# Editing a minibinder for a Zhongshania gamma-glutamylcyclotransferase

The target is a putative gamma-glutamylcyclotransferase from Zhongshania, possibly one domain of the full protein.

Target sequence: MTVVFTYGSLMCDDIMAAVTGSDTLLNEAAVLAGYKRYAILDEAFPAVVAEPLASVVGKVYTGVDETNLARLDAFEGEWYSRKSLQVRGVDEQSINAEVYVLRPEYSSVLAPWSWSYEYFLEHGRQAFMAQYIGYQRLFDR

Starting design, a helical minibinder of 77 residues: GEEEEEEEVRKEFFEEIRKTLIKNGLNPEDADKLVKKWFKSYKKFDKEQREEAKEEIKTYIAKQGKEKLIKILFGFR

Predicted structure:
């Protein structure tokens, strides 16, 4: 069983459930220090890269099994690598979590501005669901 | 019209950004490529988002040294 920290589209429980194939994963708010969340040019989803003095507010999902994790790895794809990092949960407790971090060789995809979850929910989510969750359903078999 | 005036203001800002990138060490061709990439996504924002993005672009450029800007533009060449 693994813990996964999410900071983008996977903070939406329905998207996480569609990707992992599990709608029973518990979650809570968490903060990843030392990273910054950037928008990606021409994409609805973000990436995080190491940046001292910055932090990312996101969610941890617990109870992620090997099958869930394999589906997440396939969903995230080539641009990201999965790293074991510490995040802070409620009451500032340290949690070891897997985090998908932008591979340095793909830094050119980043916009120079932060990704906004509110903007995603209002303007990007529907197109994202059609494009990427439709793809993901092919993996549900 | 007012749409043309607004578009001219957006172009002026990105010309300033291009000049700043050149001043920070990018050659003119690379600076132009980077600005064009940013502008393509930027112009899809609504008015409020564009104002926020302008401030973040200025902050981003101020934090980045020329070596990092080159790495961002080219990735791992």
């Amino acid at each position: 069983m693994t813990v996964v920290f999410t900071y983008g589209s996977l903070m939406c429980d329905d998207i996480m459930a569609a990707v992992t194939g599990s709608d029973t994963l518990l979650n809570e708010a968490a903060v990843l220090a030392g990273y910054k969340r950037y928008a990606i040019l021409d994409e609805a989803f973000p990436a995080v890269v190491a940046e001292p003095l910055a932090s990312v507010v996101g969610k941890v999902y617990t109870g992620v099994d090997e099958t869930n994790l394999a589906r997440l790895d396939a969903f995230e794809g080539e641009w990201y690598s999965r790293k074991s990092l510490q995040v802070r949960g409620v009451d500032e407790q340290s949690i070891n979590a897997e985090v998908y971090v932008l591979r340095p060789e793909y830094s050119s995809v980043l916009a120079p501005w932060s990704w906004s979850y509110e903007y995603f929910l209002e303007h990007g989510r529907q197109a994202f669901m059609a494009q990427y969750i439709g793809y993901q359903r092919l993996f549900d078999r | 019209g007012e749409e043309e005036e607004e578009e001219e203001v957006r172009k002026e800002f990105f010309e300033e950004i291009r000049k700043t990138l050149i001043k920070n060490g990018l050659n003119p061709e690379d600076a132009d490529k980077l600005v064009k990439k940013w502008f393509k996504s930027y112009k899809k924002f609504d008015k409020e988002q564009r104002e926020e993005a302008k401030e973040e672009i200025k902050t981003y450029i101020a934090k980045q040294g020329k070596e990092k800007l080159i790495k961002i533009l080219f990735g791992f060449r």

The site consists mostly of loops, including target Leu41, Asp42, Pro112, Trp113 and Ser114, with Tyr38 on a strand and Tyr119 on a helix. Every structure and binding effect described here is predicted by computation, not measured. Each mutant is made from, and compared with, the current lead, which at first is the starting design.

## F45P + Q49R

Binder Phe45, in a loop, rests against target Trp113 and Tyr119, and Gln49 in helix 3 also touches that tyrosine. The mutant ranks lower and has no reliable docked position. Proline may distort the loop while removing an aromatic contact, but the arginine could also be responsible.

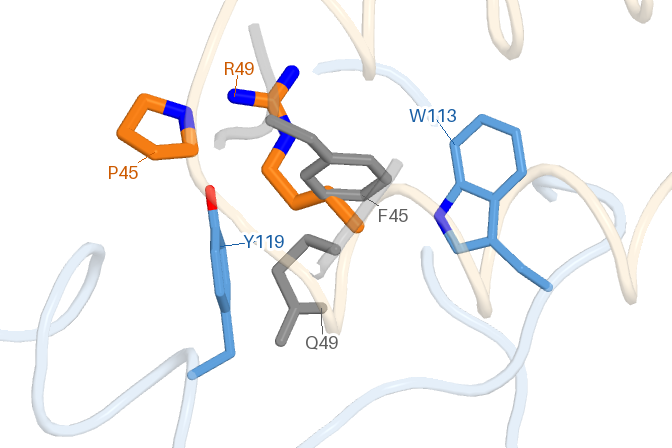
F45P + Q49R overlaid on the earlier pose by target Trp113 and Tyr119, with old side chains gray, new ones orange and target residues blue. In every panel, a dashed line is a polar contact in that particular model; the description keeps to bonds found in a majority of the models.

## I57W

Binder Ile57, in helix 3, lies against target Pro112 and Trp113. With tryptophan here, predicted affinity falls and the binder's placement becomes uncertain. The large indole ring probably has too little room.

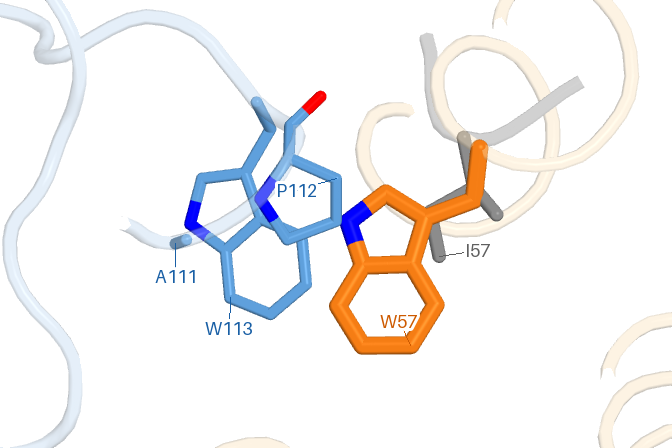
I57W overlaid on the earlier pose near target Ala111, Pro112 and Trp113.

## E56T + F76L

Binder Glu56, in helix 3, touches target Trp113 and Ser114 and hydrogen-bonds to the serine's side chain and backbone. Phe76, in the binder's tail, meets target Pro104 and Glu105. The pair comes out behind in the prediction, without a dependable pose. Threonine may be poorly shaped for the serine bonds, though the edits cannot be separated.

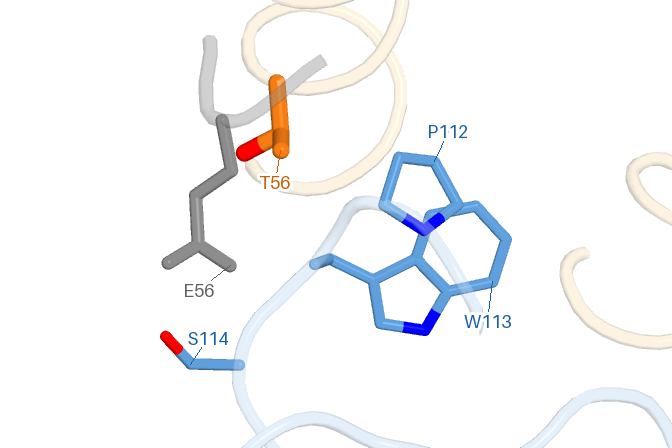
E56T beside target Pro112, Trp113 and Ser114.

## Q49E + I72V

Binder Gln49 contacts target Tyr119, while Ile72 in helix 4 shares a backbone-to-backbone hydrogen bond with target Ser108. This mutant ranks lower, and its binding mode is unresolved. Either the added charge or the shorter hydrophobic side chain could be the cause.

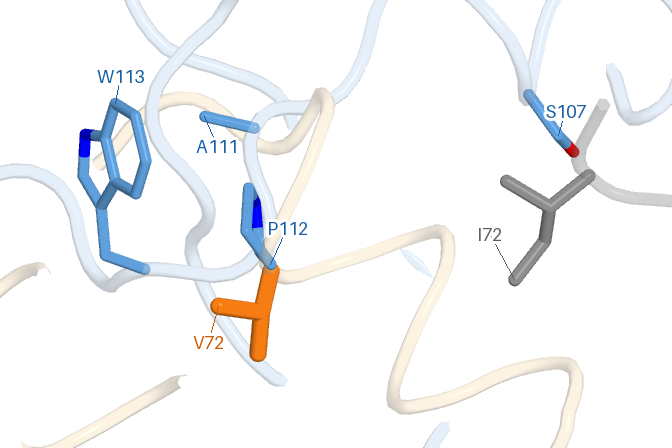
I72V overlaid on the earlier pose near target Ser107, Ala111, Pro112 and Trp113.

## W38V

Binder Trp38, in helix 2, sits against target Leu41 and Pro112. Predicted affinity falls with valine, and no convincing pose emerges. Valine is likely too small to cover both nonpolar partners.

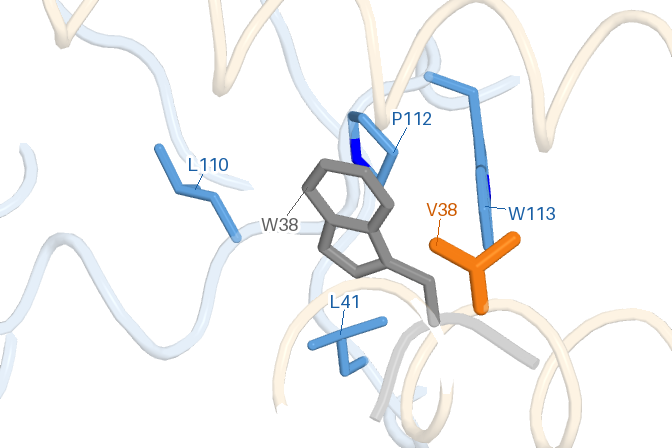
W38V overlaid on the earlier pose among target Leu41, Leu110, Pro112 and Trp113.

## K37R

Binder Lys37, in helix 2, leans on target Leu41. The arginine mutant comes out ahead in the prediction and becomes the current lead. It keeps the leucine contact and adds a hydrogen bond to the backbone of target Ser108, plausibly because its guanidinium group reaches farther than lysine's amine.

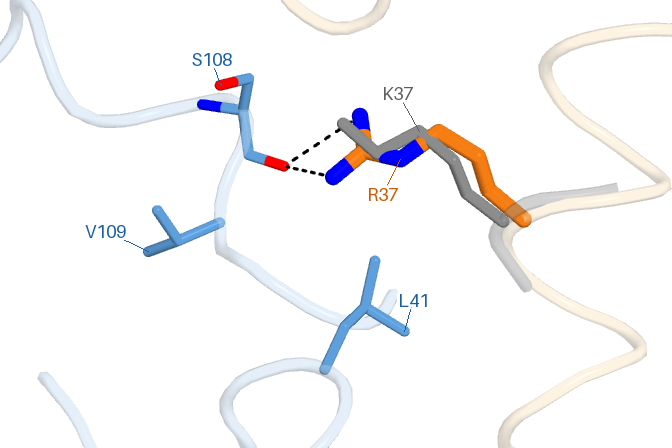
K37R with target Leu41, Ser108 and Val109.

## F45Y + I57T

Binder Phe45 touches target Trp113 and Tyr119, and Ile57 touches target Pro112 and Trp113. Predicted affinity rises sharply, and both edits are carried forward.

Tyr45 retains the aromatic contacts and adds a hydrogen bond to target Trp113, while Thr57 touches only the proline. Binder Ser41 gains contact with target Leu41 and bonds to the backbone of target Asp42, as it does in the starting design. The tyrosine hydroxyl and the reduced bulk at 57 may both help the binder settle around the tryptophan, but neither is tested alone.

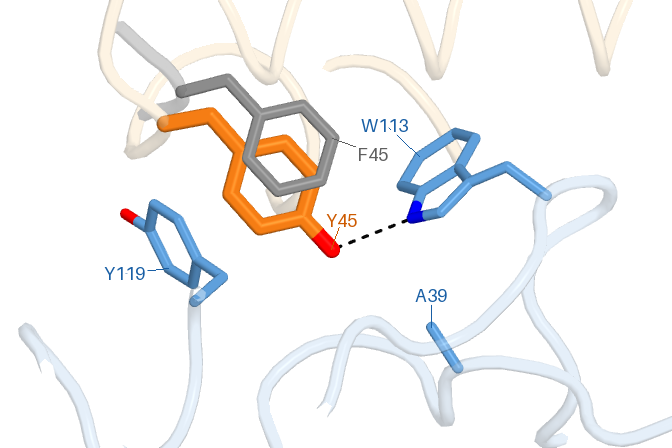
F45Y with target Ala39, Trp113 and Tyr119.

## E56I + I72L

Binder Glu56 touches target Trp113 and hydrogen-bonds to target Ser114, whereas Ile72 now only grazes target Ser108. The mutant ranks far lower and cannot be placed reliably. Isoleucine's side chain forms no hydrogen bonds, which is a likely cause, although the leucine may contribute.

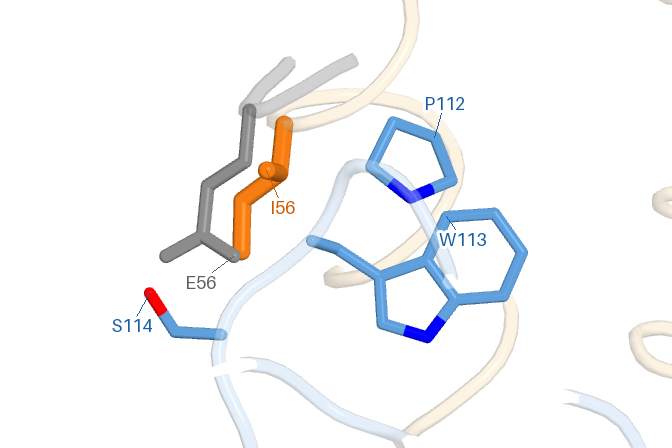
E56I beside target Pro112, Trp113 and Ser114.

## E56S + F76A

Binder Glu56 bonds to target Ser114, and Phe76 by now just brushes target Glu105. Together these edits come out behind in the prediction.

Ser56 keeps the hydrogen bonds and the contact with target Trp113 but no longer packs against the serine. Ala76 meets target Pro104, binder Ser41 gains a bond to target Asp42, and binder Trp38 loses a contact with target Trp113 that it has in the current lead. Looser packing may explain the decline, and either edit could cause it.

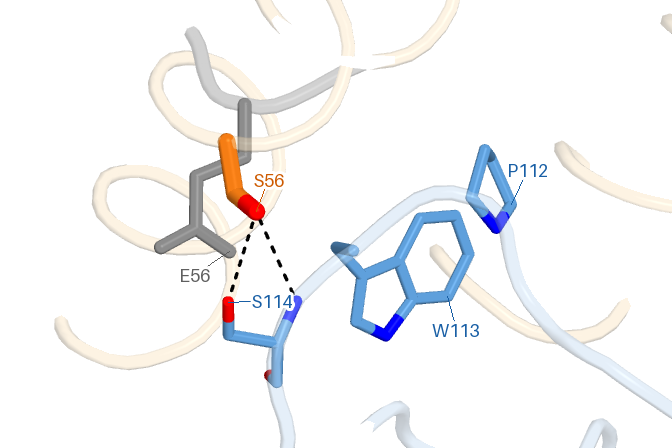
E56S beside target Pro112, Trp113 and Ser114.

## Y42F + A53Q

Binder Tyr42 in helix 2 and Ala53 in helix 3 both touch target Trp113. The mutant ranks about level with the current lead and is not kept.

Both new residues still meet the tryptophan. However, binder Trp38 loses contact with it, Tyr45 loses its hydrogen bond to it, and Glu56 stops packing against target Ser114. These contacts may matter little, or something may offset their loss.

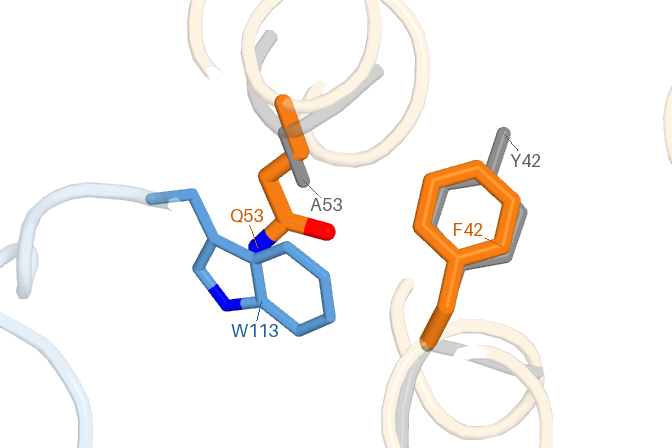
Y42F + A53Q around target Trp113.

## K40V

Binder Lys40, in helix 2, makes only glancing contact with target Asp42. Predicted affinity falls steeply, and the pose becomes uncertain. So light a contact hardly explains this. The positive charge may attract the aspartate from a distance, or beta-branched valine may weaken the helix.

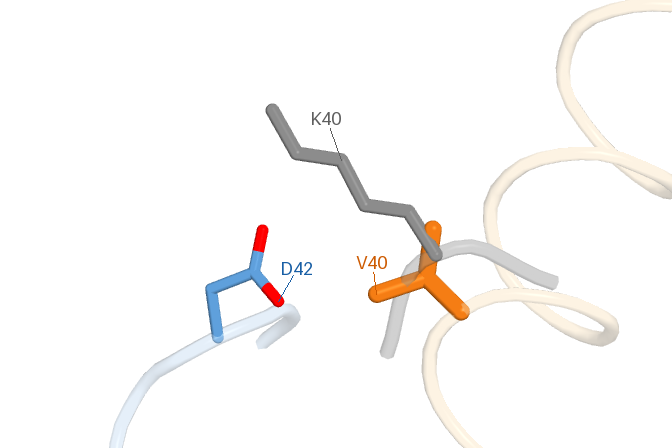
K40V overlaid on the earlier pose near target Asp42.

## S41Y

Binder Ser41, in helix 2, nestles against target Leu41 and Trp113 and hydrogen-bonds to the backbone of target Asp42. Tyrosine comes out far behind in the prediction, with no trustworthy pose. A bulky ring probably cannot fit where the serine approaches the target backbone so closely.

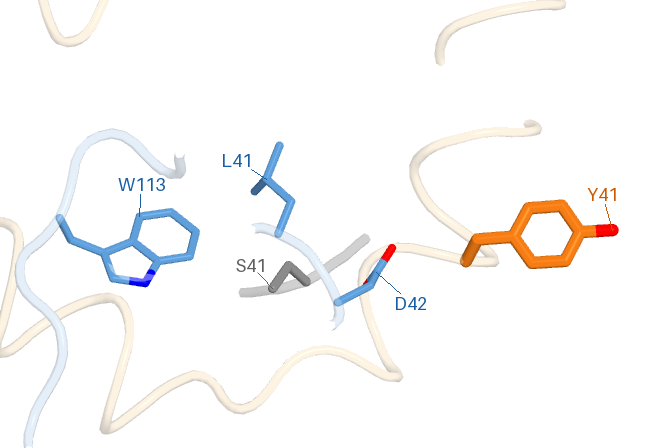
S41Y overlaid on the earlier pose among target Leu41, Asp42 and Trp113.

## S41K + A53E

Binder Ser41 bonds to the backbone of target Asp42, and both it and Ala53 touch target Trp113. This mutant ranks much lower, and its placement is unresolved. Lysine may crowd position 41 as tyrosine seems to, though a negative charge beside the tryptophan could add to the cost.

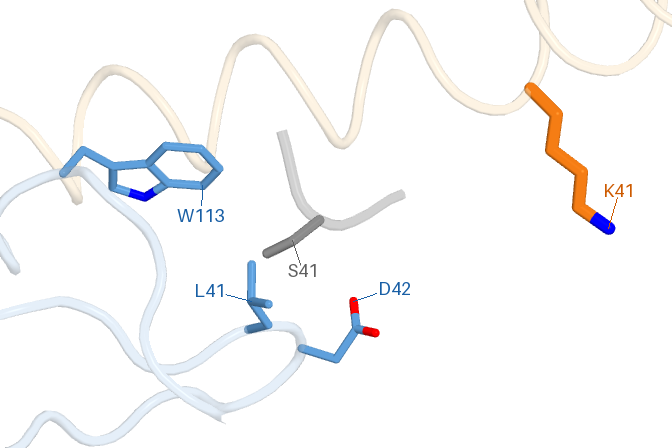
S41K overlaid on the earlier pose among target Leu41, Asp42 and Trp113.

## R18T

Binder Arg18, in helix 1, has no consistent contact with the target. The mutant ranks lower. Threonine makes no lasting contact either, so the interface offers no explanation, and an effect on the binder's own fold is one possibility.

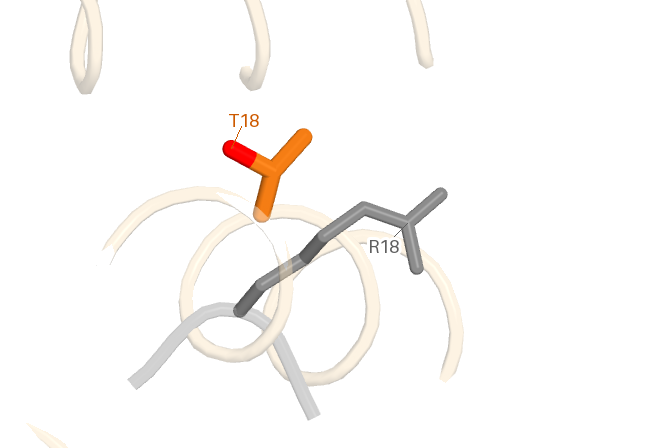
R18T, with no target residue near enough to be drawn.

## K23E + A53Q

Binder Lys23, in helix 1, has no regular partner on the target, while Ala53 touches target Trp113. Predicted affinity rises, making this mutant the current lead.

Glu23 also lacks a partner, and Gln53 rests on the tryptophan. As with Y42F + A53Q, the binder loses Trp38's contact and Tyr45's hydrogen bond with target Trp113, along with Glu56's packing on target Ser114. The contacts do not explain the gain, and neither edit can be credited alone.

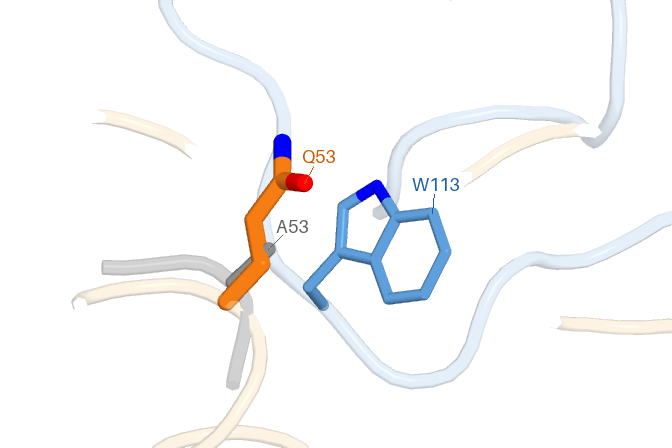
A53Q next to target Trp113.

## E56D

Binder Glu56 touches target Trp113 and still hydrogen-bonds to the side chain and backbone of target Ser114. With aspartate, predicted affinity falls a long way and no reliable pose remains. The charge is unchanged, so glutamate's length and shape appear to matter. The serine variant keeps the bonds despite being short, which suggests that reach is only part of the reason.

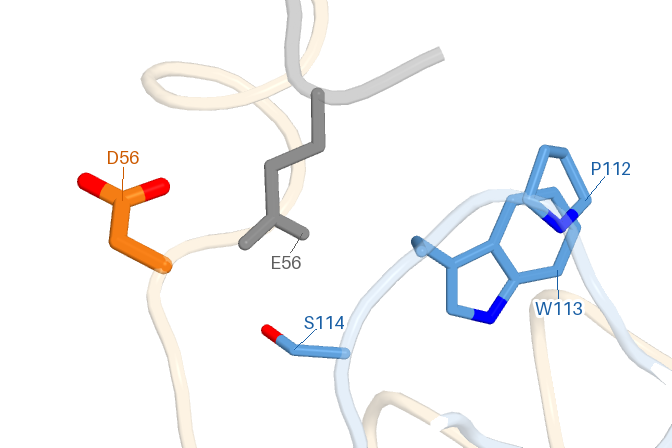
E56D overlaid on the earlier pose beside target Pro112, Trp113 and Ser114.

## R10K + F14E

Binder Arg10 and Phe14, both in helix 1, form no persistent target contacts. The ranking is essentially unchanged, and the current lead stays. The new residues make no such contacts either, which probably explains the tolerance.

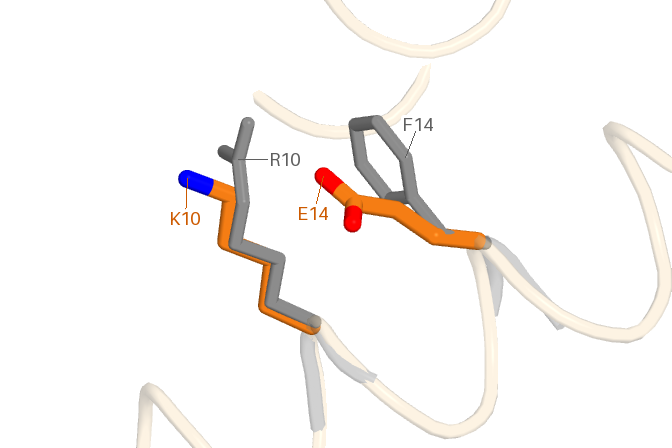
R10K + F14E, with no target residue near enough to be drawn.

## The final design

The best design carries K23E + K37R + F45Y + A53Q + I57T. It ranks far higher than the starting design, and its interface is predicted with confidence.

Final sequence: GEEEEEEEVRKEFFEEIRKTLIENGLNPEDADKLVKRWFKSYKKYDKEQREEQKEETKTYIAKQGKEKLIKILFGFR

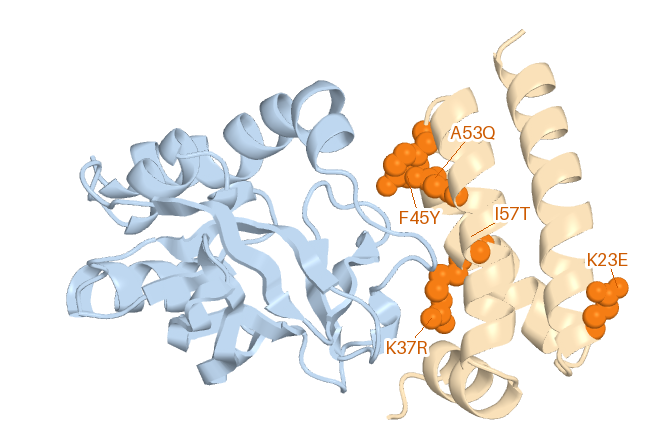
The final complex, with the target pale blue, the binder pale orange and side chains that differ from the start as orange spheres.

## What the predictions favor

The interface centers on target Trp113, which binder Ser41, Tyr42, Tyr45, Gln53 and Glu56 surround. The predictions favor a large aromatic at binder position 38 to cover target Leu41 and Pro112, a small polar residue at 41 against the target backbone, and glutamate at 56 to bond with target Ser114.

Arginine is preferred to lysine at 37, although its bond to target Ser108 is absent from the final model. Tyrosine at 45 and compact threonine at 57 are favored as a pair, even though the tyrosine's hydrogen bond does not persist. Binder Tyr60 against target Tyr38 and Pro112, and the salt bridges from binder Lys44 to target Asp42 and binder Lys63 to target Glu51, remain in place but are untested.

The predictions argue against long or bulky side chains at 41, tryptophan at 57, valine at 38 or 40, and replacing Glu56, even with aspartate. They also favor keeping Arg18, so a residue without target contacts is not necessarily free to change.